# Fitting an antibody to a bacterial FCP1 homology domain

A phenylalanine sits at the end of a helix in the target, a bacterial FCP1 homology domain-containing protein, and aromatic rings from an antibody Fv rest against it. All structures and binding effects described here come from computation, and none from measurement.

Target: MKNREWHKEKIVSIDFDGVLSQYNGWEGEDITGKPIIGAKDFILRLIESGYKPVVFTTRNPELISSWLNEFGFPDIEVTNTKYPSLVYIDDRCVKFDGDFSKLDSDLKDYDVYWRKKDNRIFDSLKDSKK

Starting antibody: VH: EVQLQQSGPELVQPGASVKISCKTSGYGLAKQDKHWVKQSHGKSLEWIGGINYKTDETSYKQSFKDKATLTVDKSSSTAYMELNSLTSEDSAVYYCATNAFQYWGQGTLVTVSA VL: DILLTQSPAILSVSPGERVSFSCRASQSIDFKLHWFQQRINGSPRLLIEYADRLLSGIPSRFSGSGSGTDFTLTINSVESEDIADYYCQQLFKKPYTFGSGTKLEIK

That phenylalanine is target F71. Numbering is sequential along each chain, not by an antibody scheme. Each mutant is built from and compared with the reference, the best design so far, and its replacements carry forward only if it becomes the new reference.

## The light-chain loops around target F71

Q: Light-chain F31, in CDR-L1, rests against target K34 and F71. What is F31H likely to do to binding?

A: Likely diminish it greatly. The mutant cannot be placed reliably on the target, so its contacts are unknown. Histidine is smaller and more polar, and may cover this surface poorly.

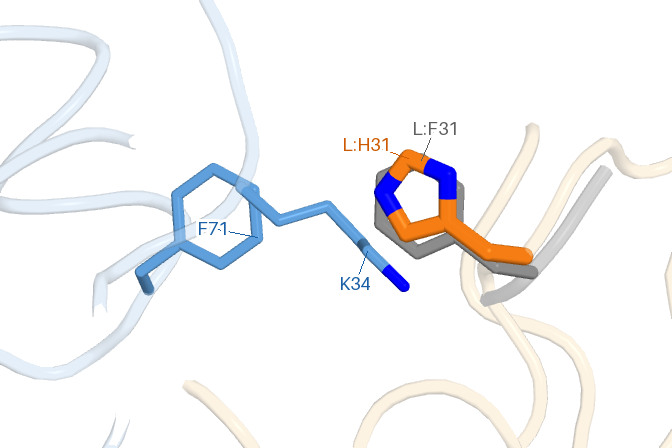
Light-chain F31H, with the old side chain gray, the new one orange, and target K34 and F71 blue. These views use one predicted model apiece and draw its polar contacts as dashes; some don't hold up in repeat predictions, and the text doesn't count them.

Q: Light-chain K32Y replaces a salt bridge partner of target E70, while light-chain L55A changes a CDR-L2 residue with no lasting contact. Is binding stronger or weaker?

A: Weaker, by prediction. Y32 hydrogen-bonds to target E70 and leans on F71, and A55 stays out of contact. Heavy-chain Q102 gains contacts with target K40 and G72, but these additions may not repay the lost charge pair.

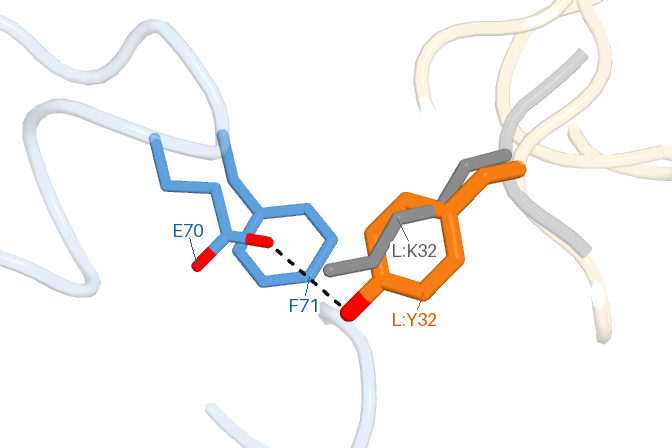
Light-chain K32Y beside target E70 and F71.

Q: Light-chain F31 touches target K34 and F71, and light-chain Y50, in CDR-L2, touches F71 and hydrogen-bonds to the target's E70 backbone. Are F31D and Y50V worth making together?

A: Probably not; binding is predicted to fall sharply. No dependable complex emerges. Removing both rings plausibly uncovers target F71, though the two effects cannot be separated.

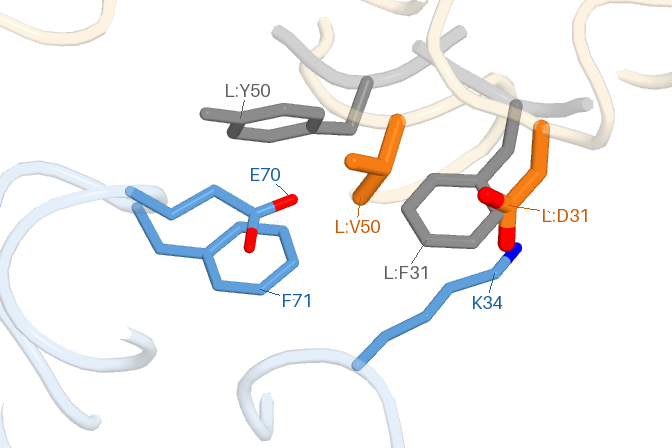
Light-chain F31D and Y50V with target K34, E70 and F71.

Q: In CDR-L2, light-chain D52 grazes target K34 and light-chain S56 grazes target D41. How are D52R and S56N likely to affect binding?

A: A large loss is predicted, and the binding geometry becomes uncertain. Arginine may be repelled by target K34, but S56N could also contribute.

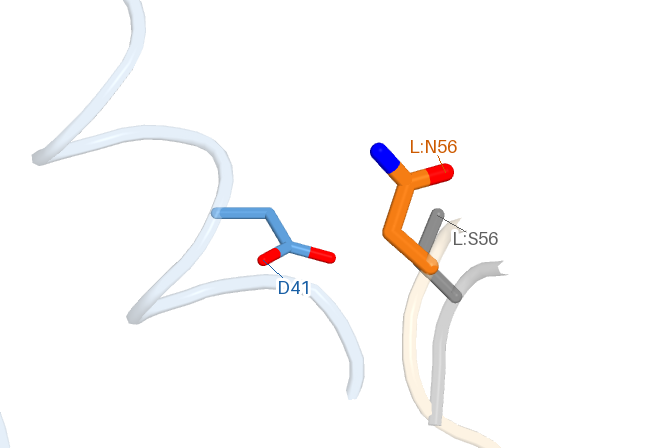
Light-chain S56N near target D41.

Q: Light-chain K32Y again replaces the lysine paired with target E70, now alongside L55V at the noncontacting light-chain position. Stronger or weaker?

A: Weaker in the model. Y32 hydrogen-bonds to target E70 and lies against both E70 and F71, V55 makes no lasting contact, and light-chain D52 gains a salt bridge to target K34. Both K32Y mutants lose ground, which suggests the charge matters, although both also shorten L55.

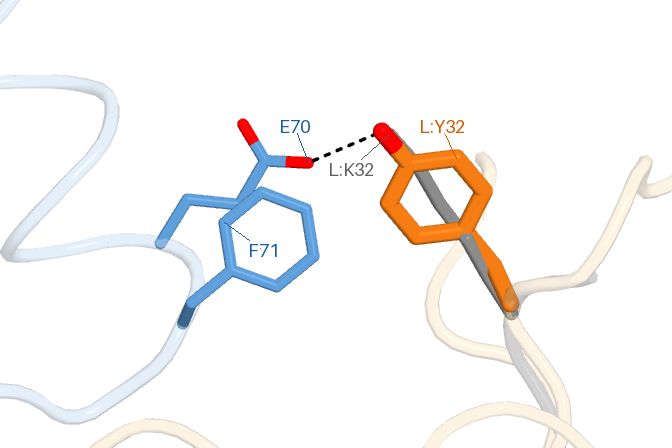
Light-chain K32Y with target E70 and F71.

## The heavy-chain loops and their surroundings

Q: Heavy-chain E57, in CDR-H2, has no persistent target contact. Is E57K worth it?

A: Not for binding; no change is expected. K57 also finds no partner, which probably explains why reversing the charge matters little.

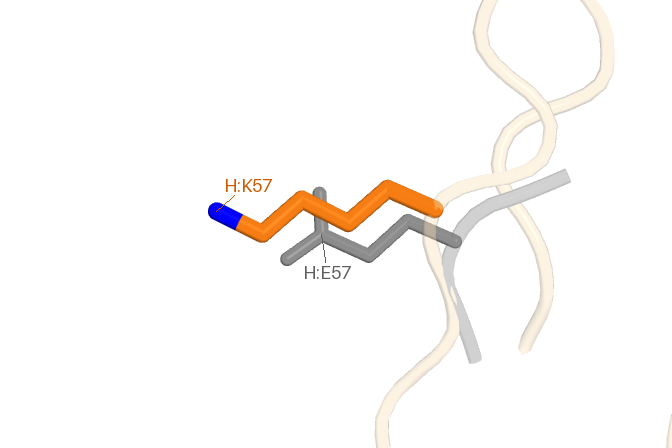
Heavy-chain E57K, with no target residue near enough to draw.

Q: Heavy-chain Y27, in CDR-H1, lies against target I47. What is Y27R likely to do?

A: Likely nothing. R27 leaves I47 and only brushes target L44 and E48, suggesting that the tyrosine contributes little.

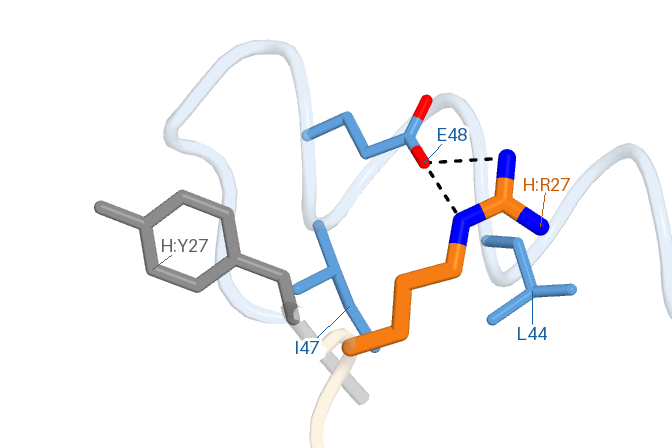
Heavy-chain Y27R near target L44, I47 and E48.

Q: Heavy-chain K54 forms a salt bridge with target D75, and heavy-chain A100, in CDR-H3, skims target E70, F71 and G72. With K54W and A100P, is binding stronger or weaker?

A: Neither; it is predicted to be about equal. P100 settles against target F71 and G72, while W54 hardly reaches D75. Other contacts disappear, including the salt bridge from light-chain E49 to target K40, so gains and losses may cancel.

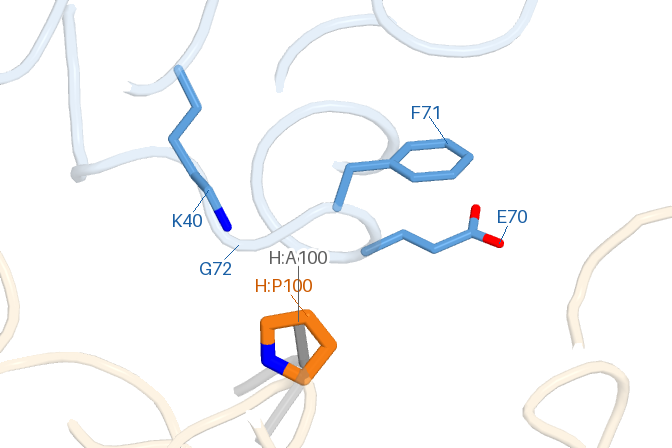
Heavy-chain A100P with target K40, E70, F71 and G72.

Q: Heavy-chain N99, in CDR-H3, hydrogen-bonds to the backbone and side chain of target N69. Is N99H worthwhile?

A: Probably not; predicted binding drops. H99 presses against target N69 and E70 without those bonds, and heavy-chain D33 loses its own bond to N69. The bulkier ring seems to disrupt a closely fitted polar network.

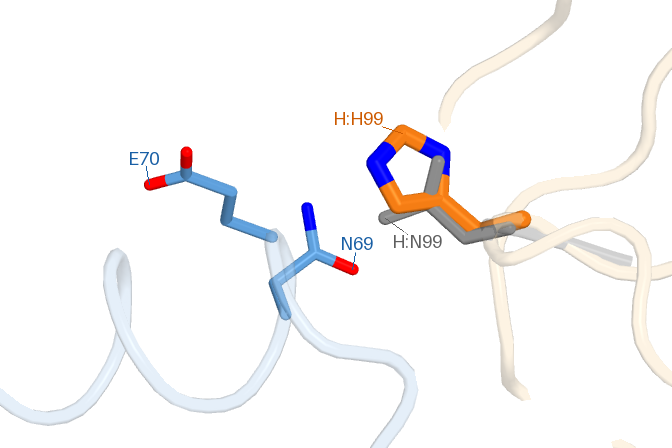
Heavy-chain N99H beside target N69 and E70.

Q: Heavy-chain D33, in CDR-H1, hydrogen-bonds to target N69, and light-chain framework residue E49 pairs with target K40. What should D33H with E49D do to binding?

A: Likely reduce it severely. The model settles on no trustworthy arrangement. Histidine may disturb the bonding at N69, and the shorter aspartate may fall short of K40; either could be responsible.

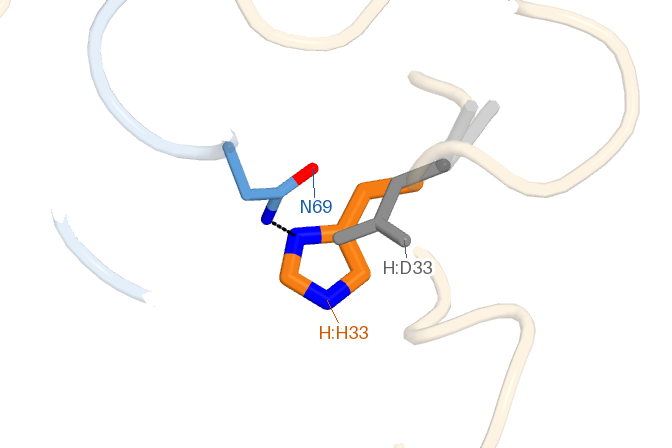
Heavy-chain D33H beside target N69.

Q: Heavy-chain Q32 hydrogen-bonds to the backbone of target G72 and F73, next to the bond from heavy-chain D33 to target N69. Do Q32W and D33K make binding stronger or weaker?

A: Weaker, as computed, with a placement too uncertain to show contacts. Tryptophan's bulk and the charge reversal are both possible causes.

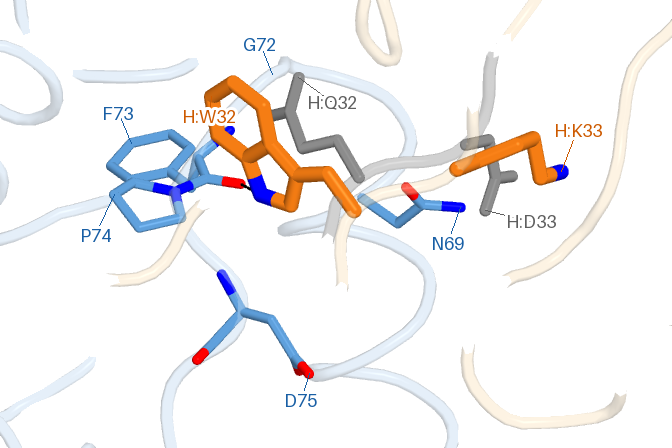
Heavy-chain Q32W and D33K with target N69, G72, F73, P74 and D75.

## The surfaces around target K34 and L44

Q: Heavy-chain Y27 touches target I47. Light-chain R53 lies against target K34 and I37 and hydrogen-bonds to the P35 backbone. Are Y27V and R53N worth it?

A: Probably, yes. A gain is predicted, and this mutant becomes the reference. V27 keeps the I47 contact, and N53 keeps those with P35 and I37. Target K34 now forms a salt bridge with light-chain D52 and a hydrogen bond with the light-chain Y50 backbone. Removing a positive charge beside that lysine plausibly helps, though neither replacement is tested alone.

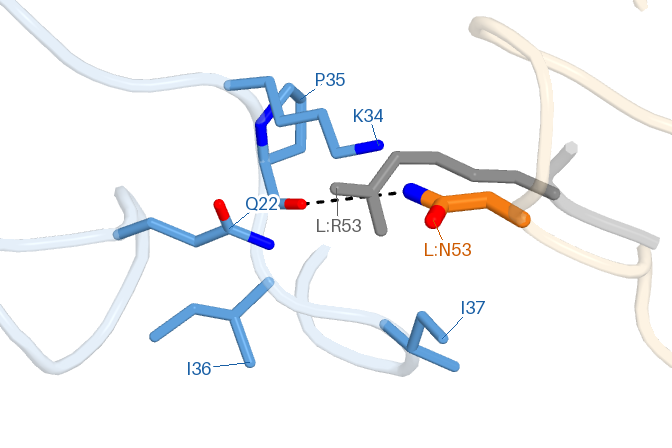
Light-chain R53N with target Q22, K34, P35, I36 and I37.

Q: Heavy-chain Q32 touches target G72 and bonds to the backbone there and at F73. What is Q32M likely to do?

A: Likely enhance binding, so M32 joins the reference. Methionine gives up those bonds and nestles against target L44, F73 and P74, a nonpolar patch that appears to suit its flexible, oily side chain. The CDR-H1 backbone also gains hydrogen bonds to target E48 and D75, although heavy-chain L29 loses target P74 and heavy-chain Q102 loses its bond to target K40.

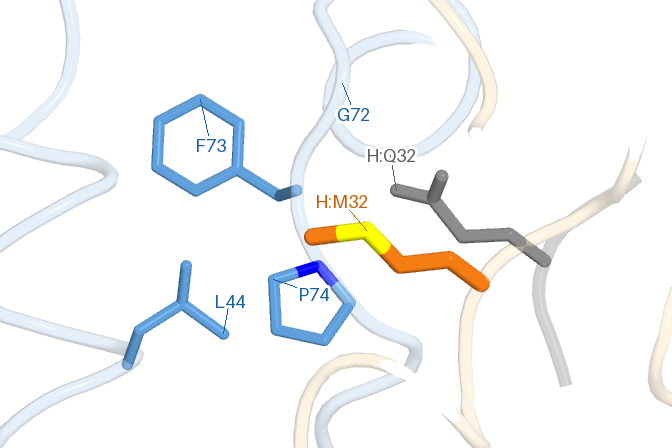
Heavy-chain Q32M with target L44, G72, F73 and P74.

Q: Light-chain D52 now has a salt bridge to target K34. Which word fits binding after D52Y: stronger or weaker?

A: Weaker is the prediction. Y52 scarcely meets K34, and light-chain Y50 and N53 lose their hydrogen bonds to that target loop. Together with the earlier mutant containing D52R, this suggests a preference for negative charge here.

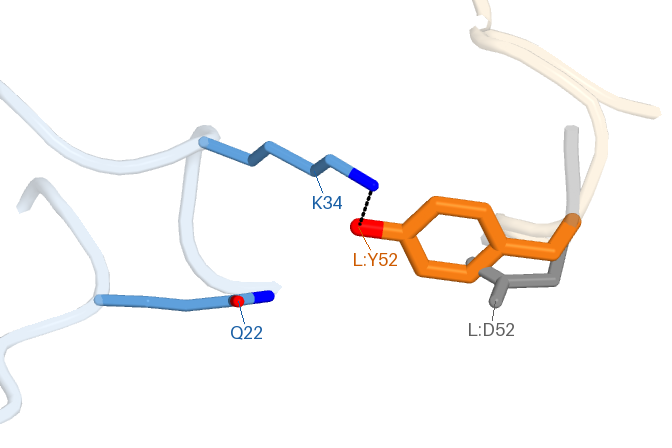
Light-chain D52Y near target Q22 and K34.

Q: Heavy-chain G26 just reaches target E48. Light-chain Y50 rests on target P35 and F71, with its backbone bonded to K34. Are G26Y and Y50F worth making?

A: Probably, yes; predicted binding improves, and both enter the reference. Y26 lies against target E48, while F50 keeps the backbone bond and contacts K34 and F71. Light-chain N53 lets go of target P35 and I37. The gain could come from added surface at Y26, a less polar ring at F50, or both.

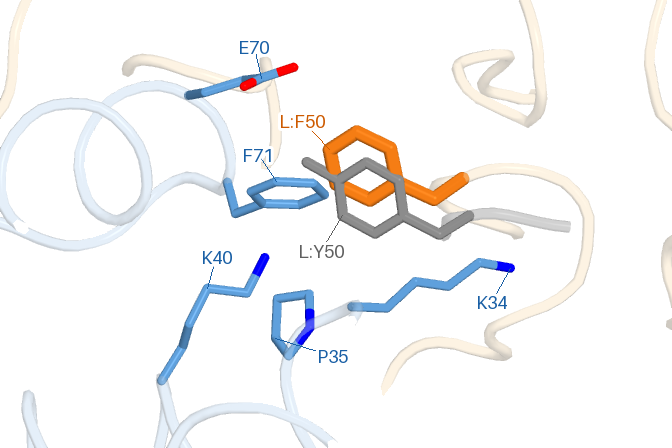
Light-chain Y50F with target K34, P35, K40, E70 and F71.

Q: Heavy-chain V27 touches target I47 and bonds through its backbone to E48, while heavy-chain M32 meets target L44, F73 and P74. What is restoring the starting residues, with V27Y and M32Q, likely to do?

A: Likely diminish binding greatly. Q32 regains its bonds to the target backbone but leaves the nonpolar patch, Y27 has no lasting contact, and the loop's backbone bonds to target E48 and D75 vanish. Losing methionine probably explains part of the fall; tyrosine may also fit poorly beside heavy-chain Y26.

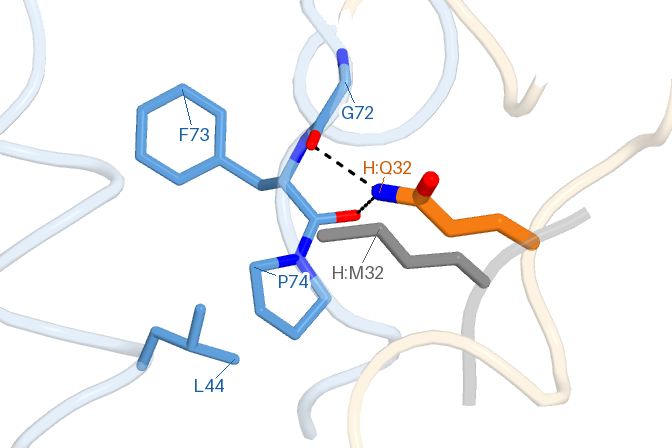
Heavy-chain M32Q with target L44, G72, F73 and P74.

## The whole interface

The best design carries heavy-chain G26Y, Y27V and Q32M with light-chain Y50F and R53N. It is predicted to bind far better than the start, and its interface is modelled with confidence.

Final antibody: VH: EVQLQQSGPELVQPGASVKISCKTSYVGLAKMDKHWVKQSHGKSLEWIGGINYKTDETSYKQSFKDKATLTVDKSSSTAYMELNSLTSEDSAVYYCATNAFQYWGQGTLVTVSA VL: DILLTQSPAILSVSPGERVSFSCRASQSIDFKLHWFQQRINGSPRLLIEFADNLLSGIPSRFSGSGSGTDFTLTINSVESEDIADYYCQQLFKKPYTFGSGTKLEIK

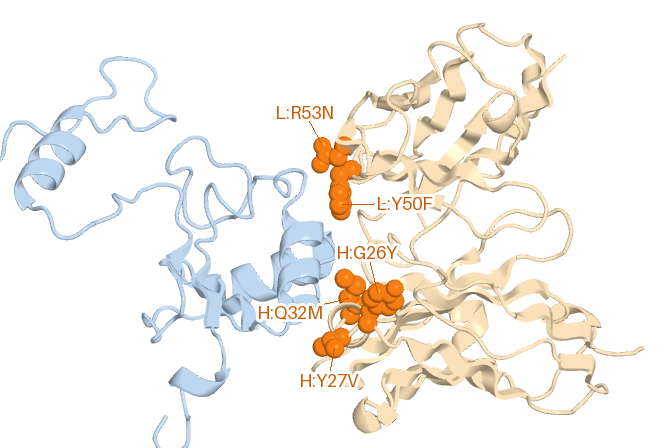
The final complex, with the target pale blue, the antibody pale orange, and side chains that differ from the start as orange spheres.

The predictions favor aromatic rings at light-chain 31 and 50 against target K34 and F71, and a flexible nonpolar side chain at heavy-chain 32 against target L44, F73 and P74. Heavy-chain Y26 and V27 suit the helix at target I47 and E48, although each arrives with another replacement.

Around these contacts, the models favor complementary charges: light-chain K32 for target E70, light-chain E49 for target K40, and light-chain D52 for target K34, with a neutral residue at light-chain 53. Near target N69 they prefer small polar side chains, as in heavy-chain D33 and N99. They argue against positive charge beside target K34, bulkier residues around target N69, and any loss of nonpolar cover over target F71.